Substitutions in a minibinder against a Streptomyces polyketide cyclase

The surface that the binder covered on this polyketide cyclase, from an unclassified Streptomyces, consisted mostly of loops, with a short helix and parts of strands. The binder had 67 residues. All structures were predicted and all effects were derived by comparing those predictions, so nothing here was measured.

Target sequence: MTTDTIAPAQPRSWTFLDKESGDPLSFTCMPGCVIRHDIVDADQKKHPDDIMCWTRPNGAPRLPVDSRGFPEDVSVLSAHIEVKPLATSMADRLPHVNLEIVEDQHIVGLDPDSLAMVIDVLARQLDALRRTRADLVRLRAEHLGQLAPEGVRR

Starting binder: HSARKLYRITAKMMLGYGLLPRRLRRAVRAIYPKLMTGEPITEQDIENLREARAYLVSKGKKVPSLD

Predicted structure:
């Protein structure tokens, strides 16, 4: 499209149909939401607890995760902020983080304190992983030295 | 064709997600959020959805055609 470069503003309020009653229900989308509620929710029969608003996920690094000897690059540690505006639980109506560790393995519903704890755990494990890398370098050098001593040829 | 139709068909495929071979599960998992956020869908994405649908139909699931 070479005409208007300003994307149309999405409505902030949407109407859907309550799955049980058939009655129209409405919700207000949170600022910064990237969910296309016109595609996902508008005029569809849904449980109110299934309505959700998401921020754009953070830049999730991709790693070659192996599956039966066939590695594929998949996102790891992808996170977004979610609000479920019509959820029964107040905790779900407040902004929270859903963190995908890898391949549909999630930690859901993280409030700021819980997210801080997860971050601390991961940070400590990254330090441990750096030490493992250092050990690996040493062990590889030792192993290659063991392969060389008696069989060395030109 | 329509983004809403693609979303609804793919949502039905998610009901049988666990039946898919790992390659097709990874493909559908990458595509489904794009549909939810309105991100561009490539021709390869559509072909992957067709393949996943065909597989699920072969396993007895009722999934509408993307065409």
């Amino acid at each position: 499209m070479t005409t208007d470069t300003i994307a149309p503003a999405q409505p902030r309020s949407w109407t859907f149909l309550d799955k049980e009653s058939g009655d129209p229900l409405s919700f207000t989308c949170m600022p910064g939401c990237v969910i296309r509620h016109d595609i996902v929710d508008a005029d569809q029969k849904k449980h109110p607890d299934d309505i959700m608003c998401w921020t754009r996920p953070n830049g999730a690094p991709r790693l070659p995760v192996d599956s039966r000897g066939f590695p594929e690059d998949v996102s790891v540690l992808s996170a977004h902020i979610e609000v479920k505006p019509l959820a029964t639980s107040m905790a779900d109506r407040l902004p929270h983080v859903n963190l995908e560790i890898v391949e549909d393995q999630h930690i859901v519903g993280l409030d700021p304190d819980s997210l801080a704890m997860v971050i601390d755990v991961l940070a400590r494990q990254l330090d441990a992983l750096r030490r493992t890398r250092a050990d690996l370098v040493r062990l590889r050098a030792e192993h290659l030295g063991q392969l060389a001593p008696e069989g060395v040829r030109r | 064709h329509s983004a809403r139709k693609l979303y609804r068909i793919t949502a039905k495929m998610m009901l049988g997600y666990g039946l898919l071979p790992r390659r097709l599960r990874r493909a559908v998992r990458a595509i489904y959020p794009k549909l939810m956020t309105g991100e561009p869908i490539t021709e390869q994405d559509i072909e992957n959805l067709r393949e996943a649908r065909a597989y699920l139909v072969s396993k007895g699931k009722k999934v509408p055609s993307l065409d």

Each variant was built on the parent sequence, the best design up to that point, and judged against it. Substituted residues always belong to the binder. The starting design could not be placed on the target with confidence.

Variant 1. The binder was modified by changing arginine 22 to proline, and its predicted affinity held steady. Neither version had a reliable placement, so this said little about proline in the second helix. The parent stayed.

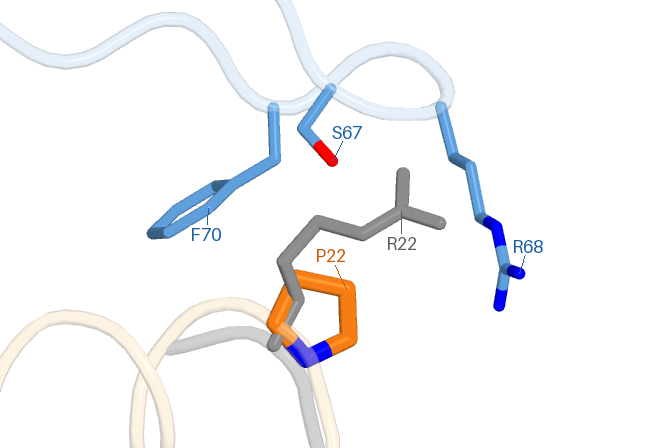
Arginine 22 to proline near target Ser67, Arg68 and Phe70, with the old side chain gray, the new one orange and target residues blue. Here and below, any dashes link polar atoms that lie close in one sampled model; the text counts only contacts that most of the models share.

Variant 2. The predicted effect of tyrosine 7 to glutamine and arginine 26 to isoleucine was a reduction in binding. The first helix lost an aromatic ring and the second a positive charge, but no dependable contacts explained the decline. Both substitutions were dropped.

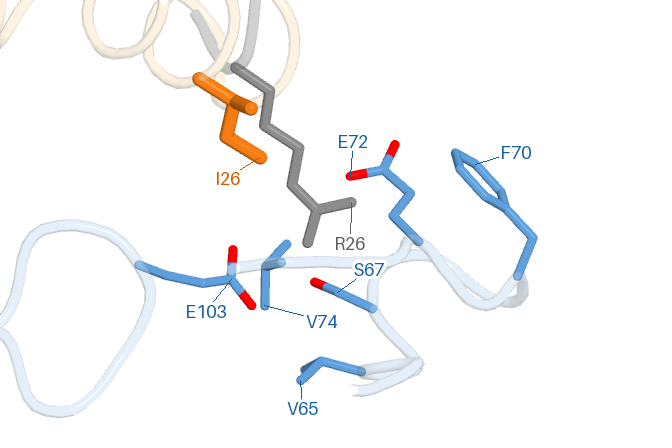
Arginine 26 to isoleucine near target Glu72, Val74 and Glu103.

Variant 3. When tyrosine 7 to tryptophan, arginine 22 to glutamate, arginine 26 to proline and methionine 36 to lysine went in together, predicted affinity fell. Proline can disrupt a helix, but the placement remained too uncertain to assign a cause. The parent stayed.

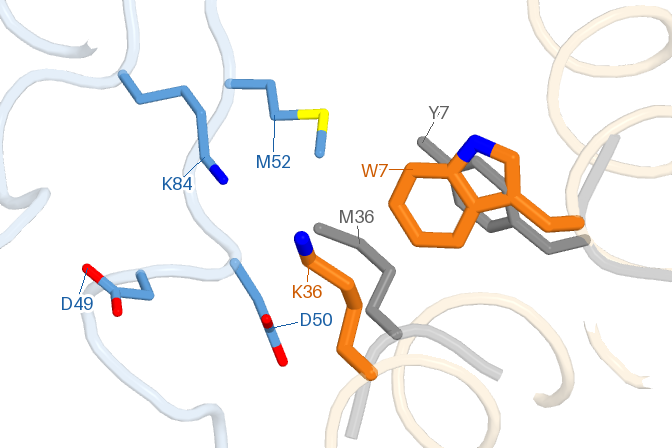
Methionine 36 to lysine and tyrosine 7 to tryptophan, with the old binder laid onto the new pose, near target Asp49, Asp50, Met52 and Lys84.

Variant 4. Changing arginine 4 to leucine, arginine 8 to methionine, leucine 35 to arginine and glutamate 39 to tyrosine decreased predicted affinity. Charges shifted on both helices and a loop without yielding a defined interface, and the set was discarded.

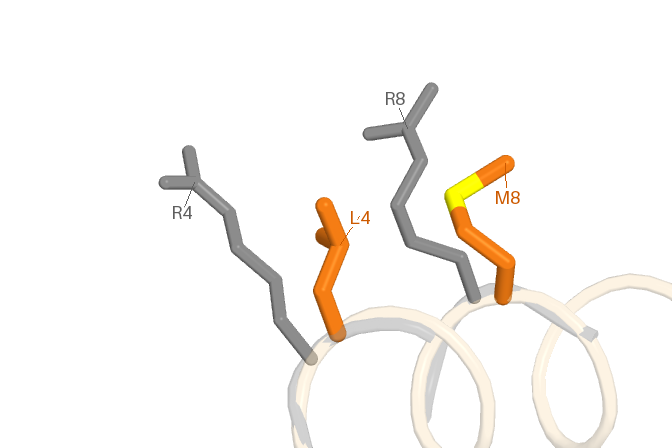
Arginine 4 to leucine and arginine 8 to methionine, with the old binder laid onto the new pose and no target residue close enough to draw.

Variant 5. After tyrosine 7 to arginine and threonine 37 to tryptophan, the binder was expected to bind more loosely. Again no trustworthy contacts accounted for the result, and the starting design remained the parent.

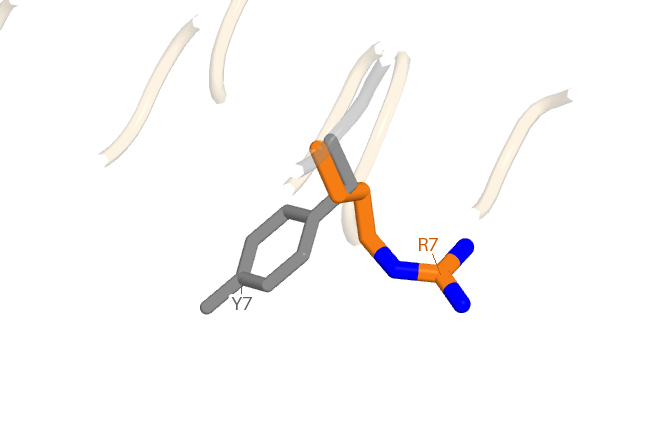
Tyrosine 7 to arginine, with the old binder laid onto the new pose and no target residue close enough to draw.

Variant 6. After alanine 3 to methionine, leucine 15 to glutamate, lysine 34 to arginine and threonine 37 to valine, the modelled binder held the target more tightly than its parent did. A confident placement emerged, with binder Met3 against target Ile39 and binder Val37 against target Val34. The binder's Glu15 and Arg34 made no consistent contact. The two hydrophobic pairings plausibly anchored the helices, although no substitution was isolated. All four were carried forward.

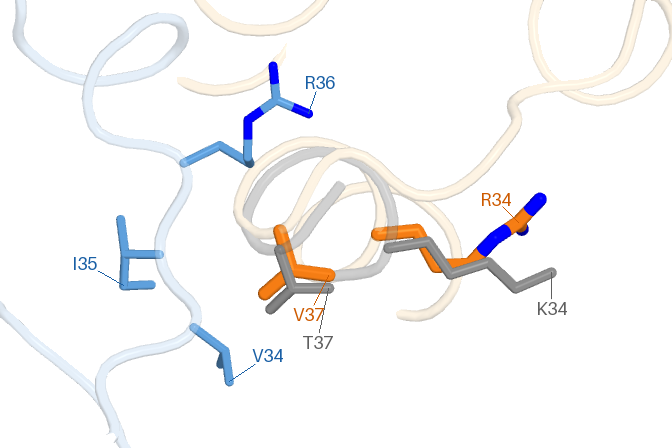
Threonine 37 to valine and lysine 34 to arginine near target Val34, Ile35 and Arg36.

Variant 7. The binder was modified by arginine 25 to asparagine, arginine 29 to lysine, methionine 36 to tyrosine and valine 37 to isoleucine, and its predicted affinity fell. The placement became uncertain. In the parent, Met36 had nestled against target Ile35, Val40 and Trp54, with a backbone hydrogen bond to target Arg36. A rigid ring may have fitted there less well than flexible methionine, but the other substitutions could have contributed. The set was dropped.

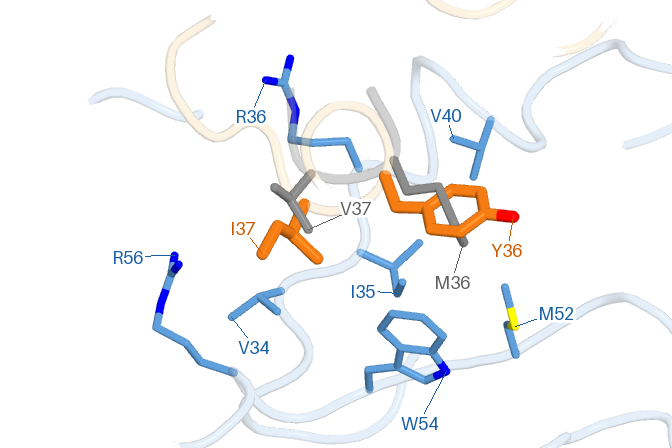
Methionine 36 to tyrosine and valine 37 to isoleucine near target Val34, Ile35, Val40 and Trp54.

Variant 8. The predicted effect of arginine 22 to asparagine and valine 37 to alanine was a large reduction in binding. Binder Arg22 had formed a salt bridge with target Glu103 and a hydrogen bond to target Ser67, while binder Val37 had covered target Val34. Losing either the charge or the hydrophobic bulk could explain why no clear placement survived. The parent stayed.

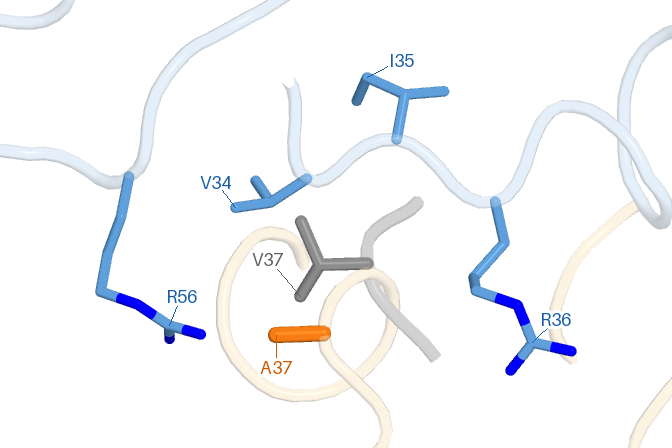
Valine 37 to alanine near target Val34, Ile35 and Arg36.

Variant 9. When arginine 29 to lysine went in alone, predicted affinity rose. The arginine, on the second helix, had formed salt bridges with target Glu100 and Glu103 and lain against Glu103 and Asp104. Lysine paired with target Glu100 and Asp104 instead, suggesting that its compact charged tip suited the space between those two acids. This became the parent sequence.

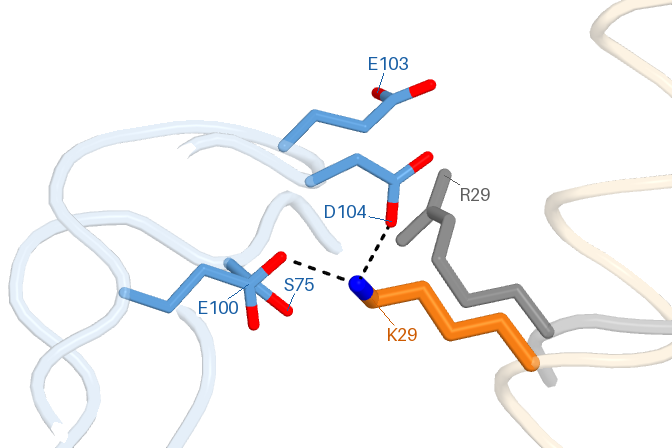
Arginine 29 to lysine near target Glu100, Glu103 and Asp104.

Variant 10. Changing tyrosine 7 to asparagine, arginine 22 to glycine, lysine 29 to phenylalanine and leucine 35 to phenylalanine sharply decreased predicted affinity. The binder no longer settled in a defined position. It had given up the Tyr7 ring that rested on target Ile39 and Val40, along with two side chains that paired with target acids, so several causes were possible. The parent stayed.

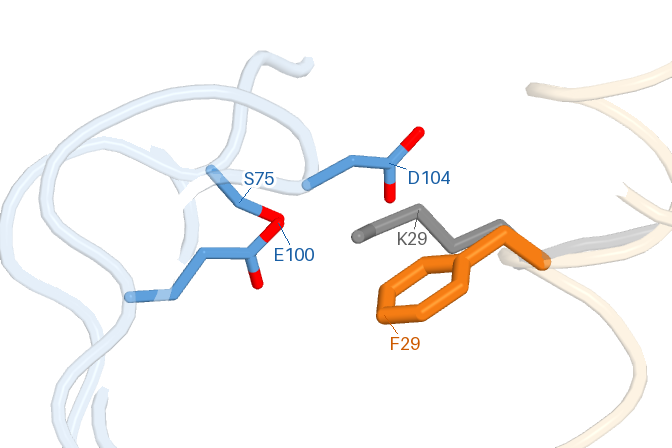
Lysine 29 to phenylalanine, with the variant laid onto the earlier design's pose, near target Glu100 and Asp104.

Variant 11. After lysine 29 to leucine and leucine 35 to lysine, the binder was expected to bind far more loosely. Its placement was unresolved. Binder Leu35 had only grazed target Ile39, so the lost salt bridges to target Glu100 and Asp104 were the likelier cause, though lysine at 35 might have disturbed the binder's fold. Neither substitution was kept.

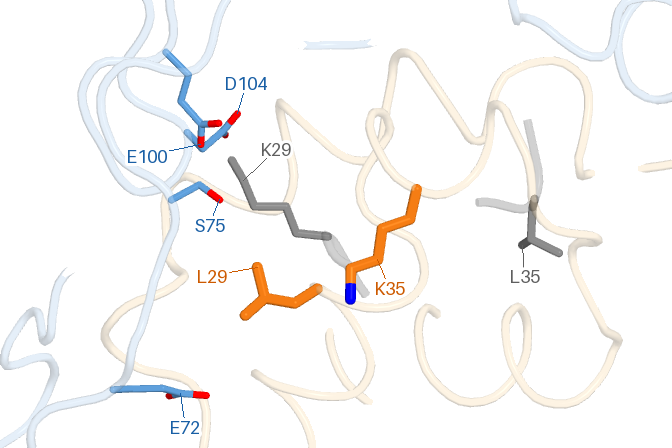
Lysine 29 to leucine and leucine 35 to lysine, shown with target Glu72, Glu100 and Asp104.

Variant 12. After arginine 25 to tyrosine, the modelled binder held the target much more loosely than its parent did. The arginine had merely brushed target Glu103, which hardly explained the loss of a reliable placement. Its charge may have complemented the acidic patch at a distance, or the ring may have crowded it. Arg25 was retained.

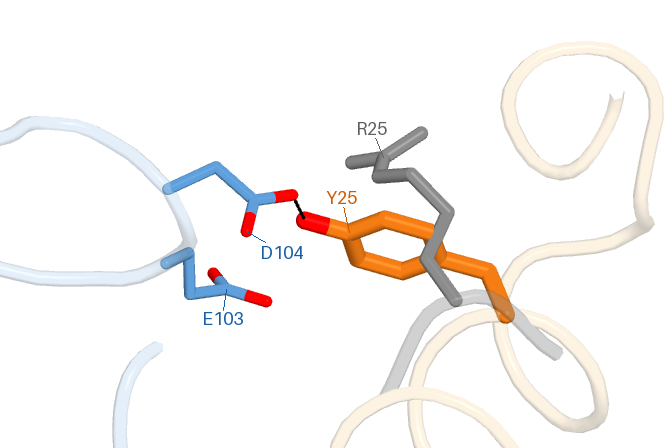
Arginine 25 to tyrosine near target Glu103 and Asp104.

Variant 13. The binder was modified by tyrosine 7 to glutamate, arginine 26 to asparagine, lysine 29 to arginine and valine 37 to isoleucine, and its predicted affinity fell steeply. No dependable interface remained. Binder Arg26 had bridged target Glu72 and Glu103 and leaned on target Val74, a role for which asparagine lacks both reach and charge. The set also replaced a hydrophobic contact at position 7 with a charge and undid the gain at 29. It was discarded.

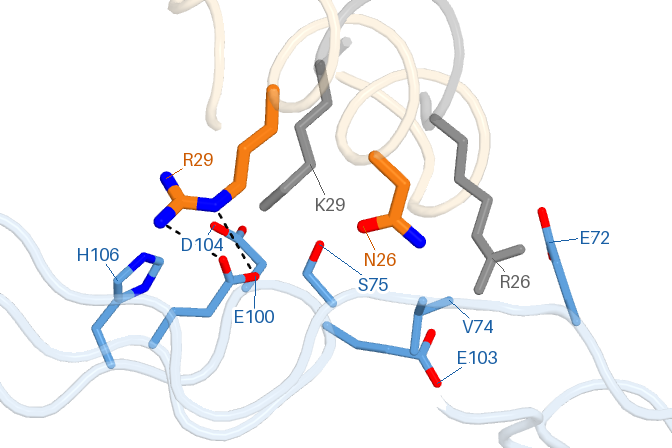
Arginine 26 to asparagine and lysine 29 to arginine near target Glu72, Glu100, Glu103 and Asp104.

Variant 14. The predicted effect of leucine 66 to isoleucine on binding was neutral. Neither side chain, in the binder's terminal loop, engaged the target consistently. Binder Arg22 gained a hydrogen bond to target Ser67 without evident benefit, and the parent stayed.

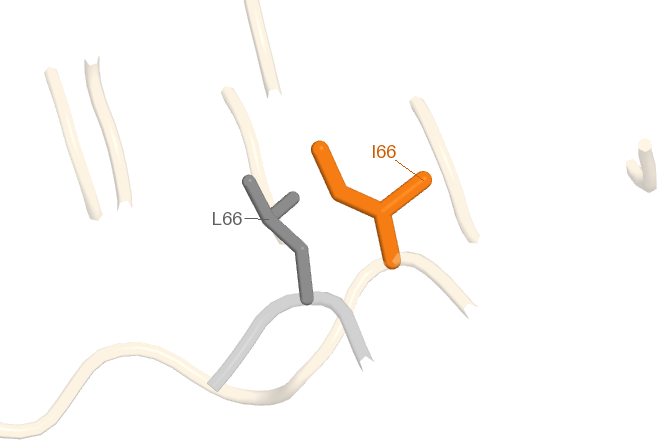
Leucine 66 to isoleucine, with no target residue close enough to draw.

Variant 15. When arginine 8 to lysine went into the first helix, predicted affinity held. Lysine rested against target Gln44, which arginine had scarcely reached. This apparently peripheral position accepted either basic residue, and Arg8 was kept.

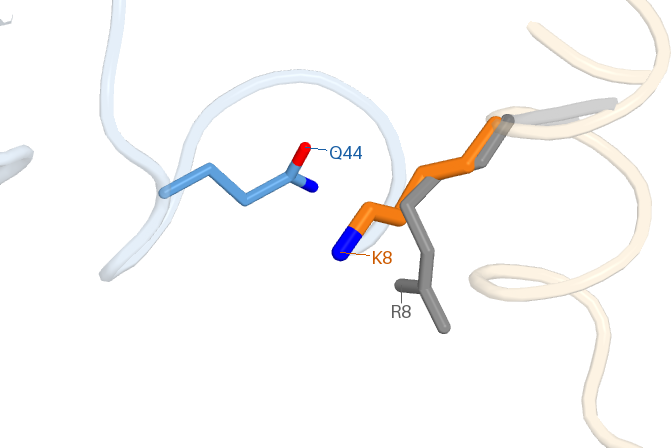
Arginine 8 to lysine beside target Gln44.

Variant 16. Changing tyrosine 7 to glutamine greatly decreased predicted affinity. This substitution alone was enough to leave the placement uncertain. Tyrosine had lain across Ile39 and Val40 of the target's short helix, and a smaller polar amide probably could not cover that hydrophobic surface. Tyr7 was retained.

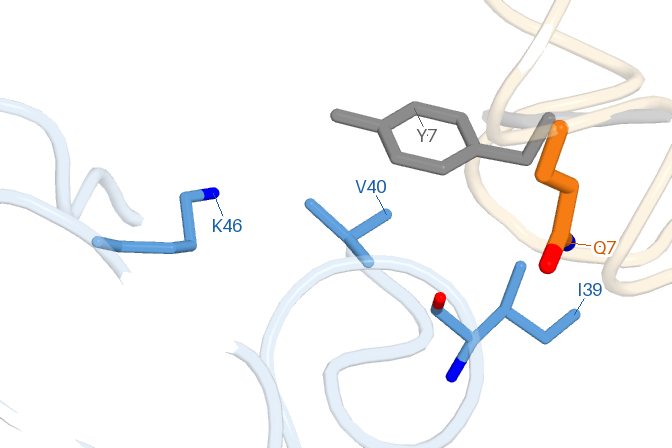
Tyrosine 7 to glutamine, with the variant laid onto the earlier design's pose, near target Ile39, Val40 and Lys46.

Variant 17. After tyrosine 17 to tryptophan, arginine 26 to glutamate, lysine 29 to asparagine and methionine 36 to histidine, the binder was expected to bind far more loosely. It had no well-defined position. The set removed the Tyr17 hydrogen bond to target Asp104, the salt bridges from positions 26 and 29, and the Met36 packing. Glutamate at 26 would probably also have repelled target Glu72 and Glu103. The parent stayed.

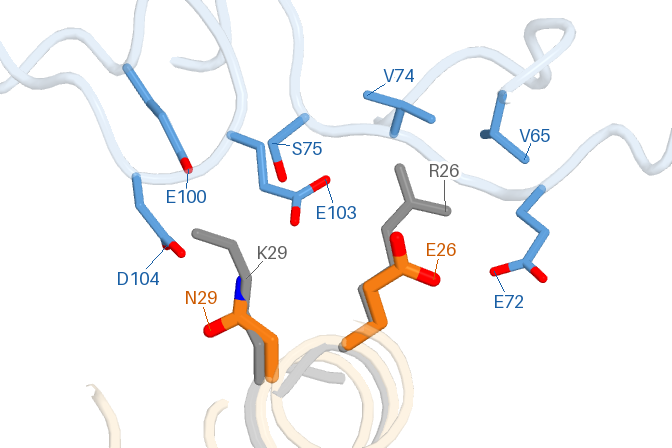
Arginine 26 to glutamate and lysine 29 to asparagine, with the variant laid onto the earlier design's pose, near target Glu72, Glu100, Glu103 and Asp104.

Variant 18. After lysine 5 to phenylalanine and proline 33 to phenylalanine, the modelled binder held the target much more tightly than its parent did. Binder Phe33 settled against target Trp54 and Pro57, where proline had made no lasting contact. Aromatic rings pack well against both, and removing proline may also have steadied the second helix. Position 5 had no regular target contact before or after, making 33 the likelier source, though the two were not separated. Both were carried forward.

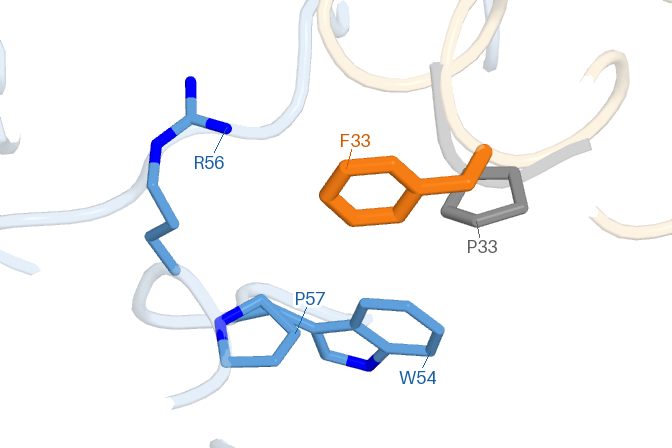
Proline 33 to phenylalanine near target Trp54, Arg56 and Pro57.

Variant 19. The binder was modified by phenylalanine 33 to serine, leucine 35 to phenylalanine, methionine 36 to aspartate and valine 37 to leucine, and its predicted affinity fell sharply. The placement became unreliable. Serine removed the ring from target Trp54 and Pro57, and aspartate brought a charge to the site lined by target Ile35, Val40 and Trp54. Either could have spoiled this hydrophobic contact, and the set was dropped.

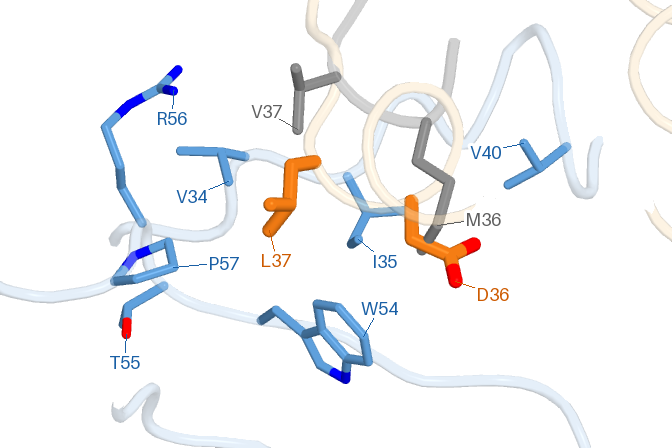
Methionine 36 to aspartate and valine 37 to leucine near target Val34, Ile35, Val40 and Trp54.

The best design was variant 18, with a confident interface and far better predicted binding than the start. It carried the substitutions from variants 6, 9 and 18.

Final binder: HSMRFLYRITAKMMEGYGLLPRRLRRAVKAIYFRLMVGEPITEQDIENLREARAYLVSKGKKVPSLD

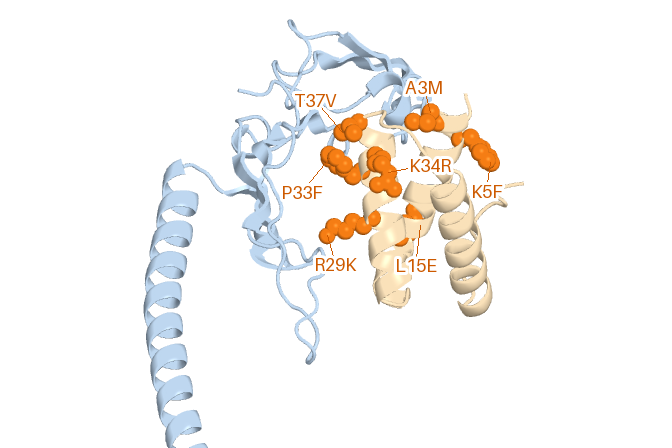
The final complex, with the target pale blue, the binder pale orange and side chains that differ from the start as orange spheres.

The predictions favored a binder that matched two kinds of target surface. On the hydrophobic one, binder Met3 and Tyr7 covered target Ile39, with Tyr7 also reaching Val40. An aromatic ring at binder position 33 met target Trp54 and Pro57, methionine at 36 met Ile35, Val40 and Trp54, and valine at 37 met Val34. At the edges, binder Arg4 hydrogen-bonded to the backbone of target Asp38 and Ala42, and binder Glu39 paired with target Arg56.

On the acidic surface, the predictions favored long, positively charged side chains. Binder Arg22 paired with target Glu103, Arg25 with Asp104, and Arg26 with Glu72 and Glu103. Lysine was preferred to arginine at 29, where it bridged target Glu100 and Asp104, and binder Tyr17 added a hydrogen bond to Asp104.

The clearest substitutions to avoid, each tested alone, were glutamine at 7 and tyrosine at 25. Evidence from combined substitutions also argued against neutral or acidic residues at 26 and 29, polar residues at 33 and 36, and resizing Val37. Conservative substitutions at 8 and 66 made little predicted difference.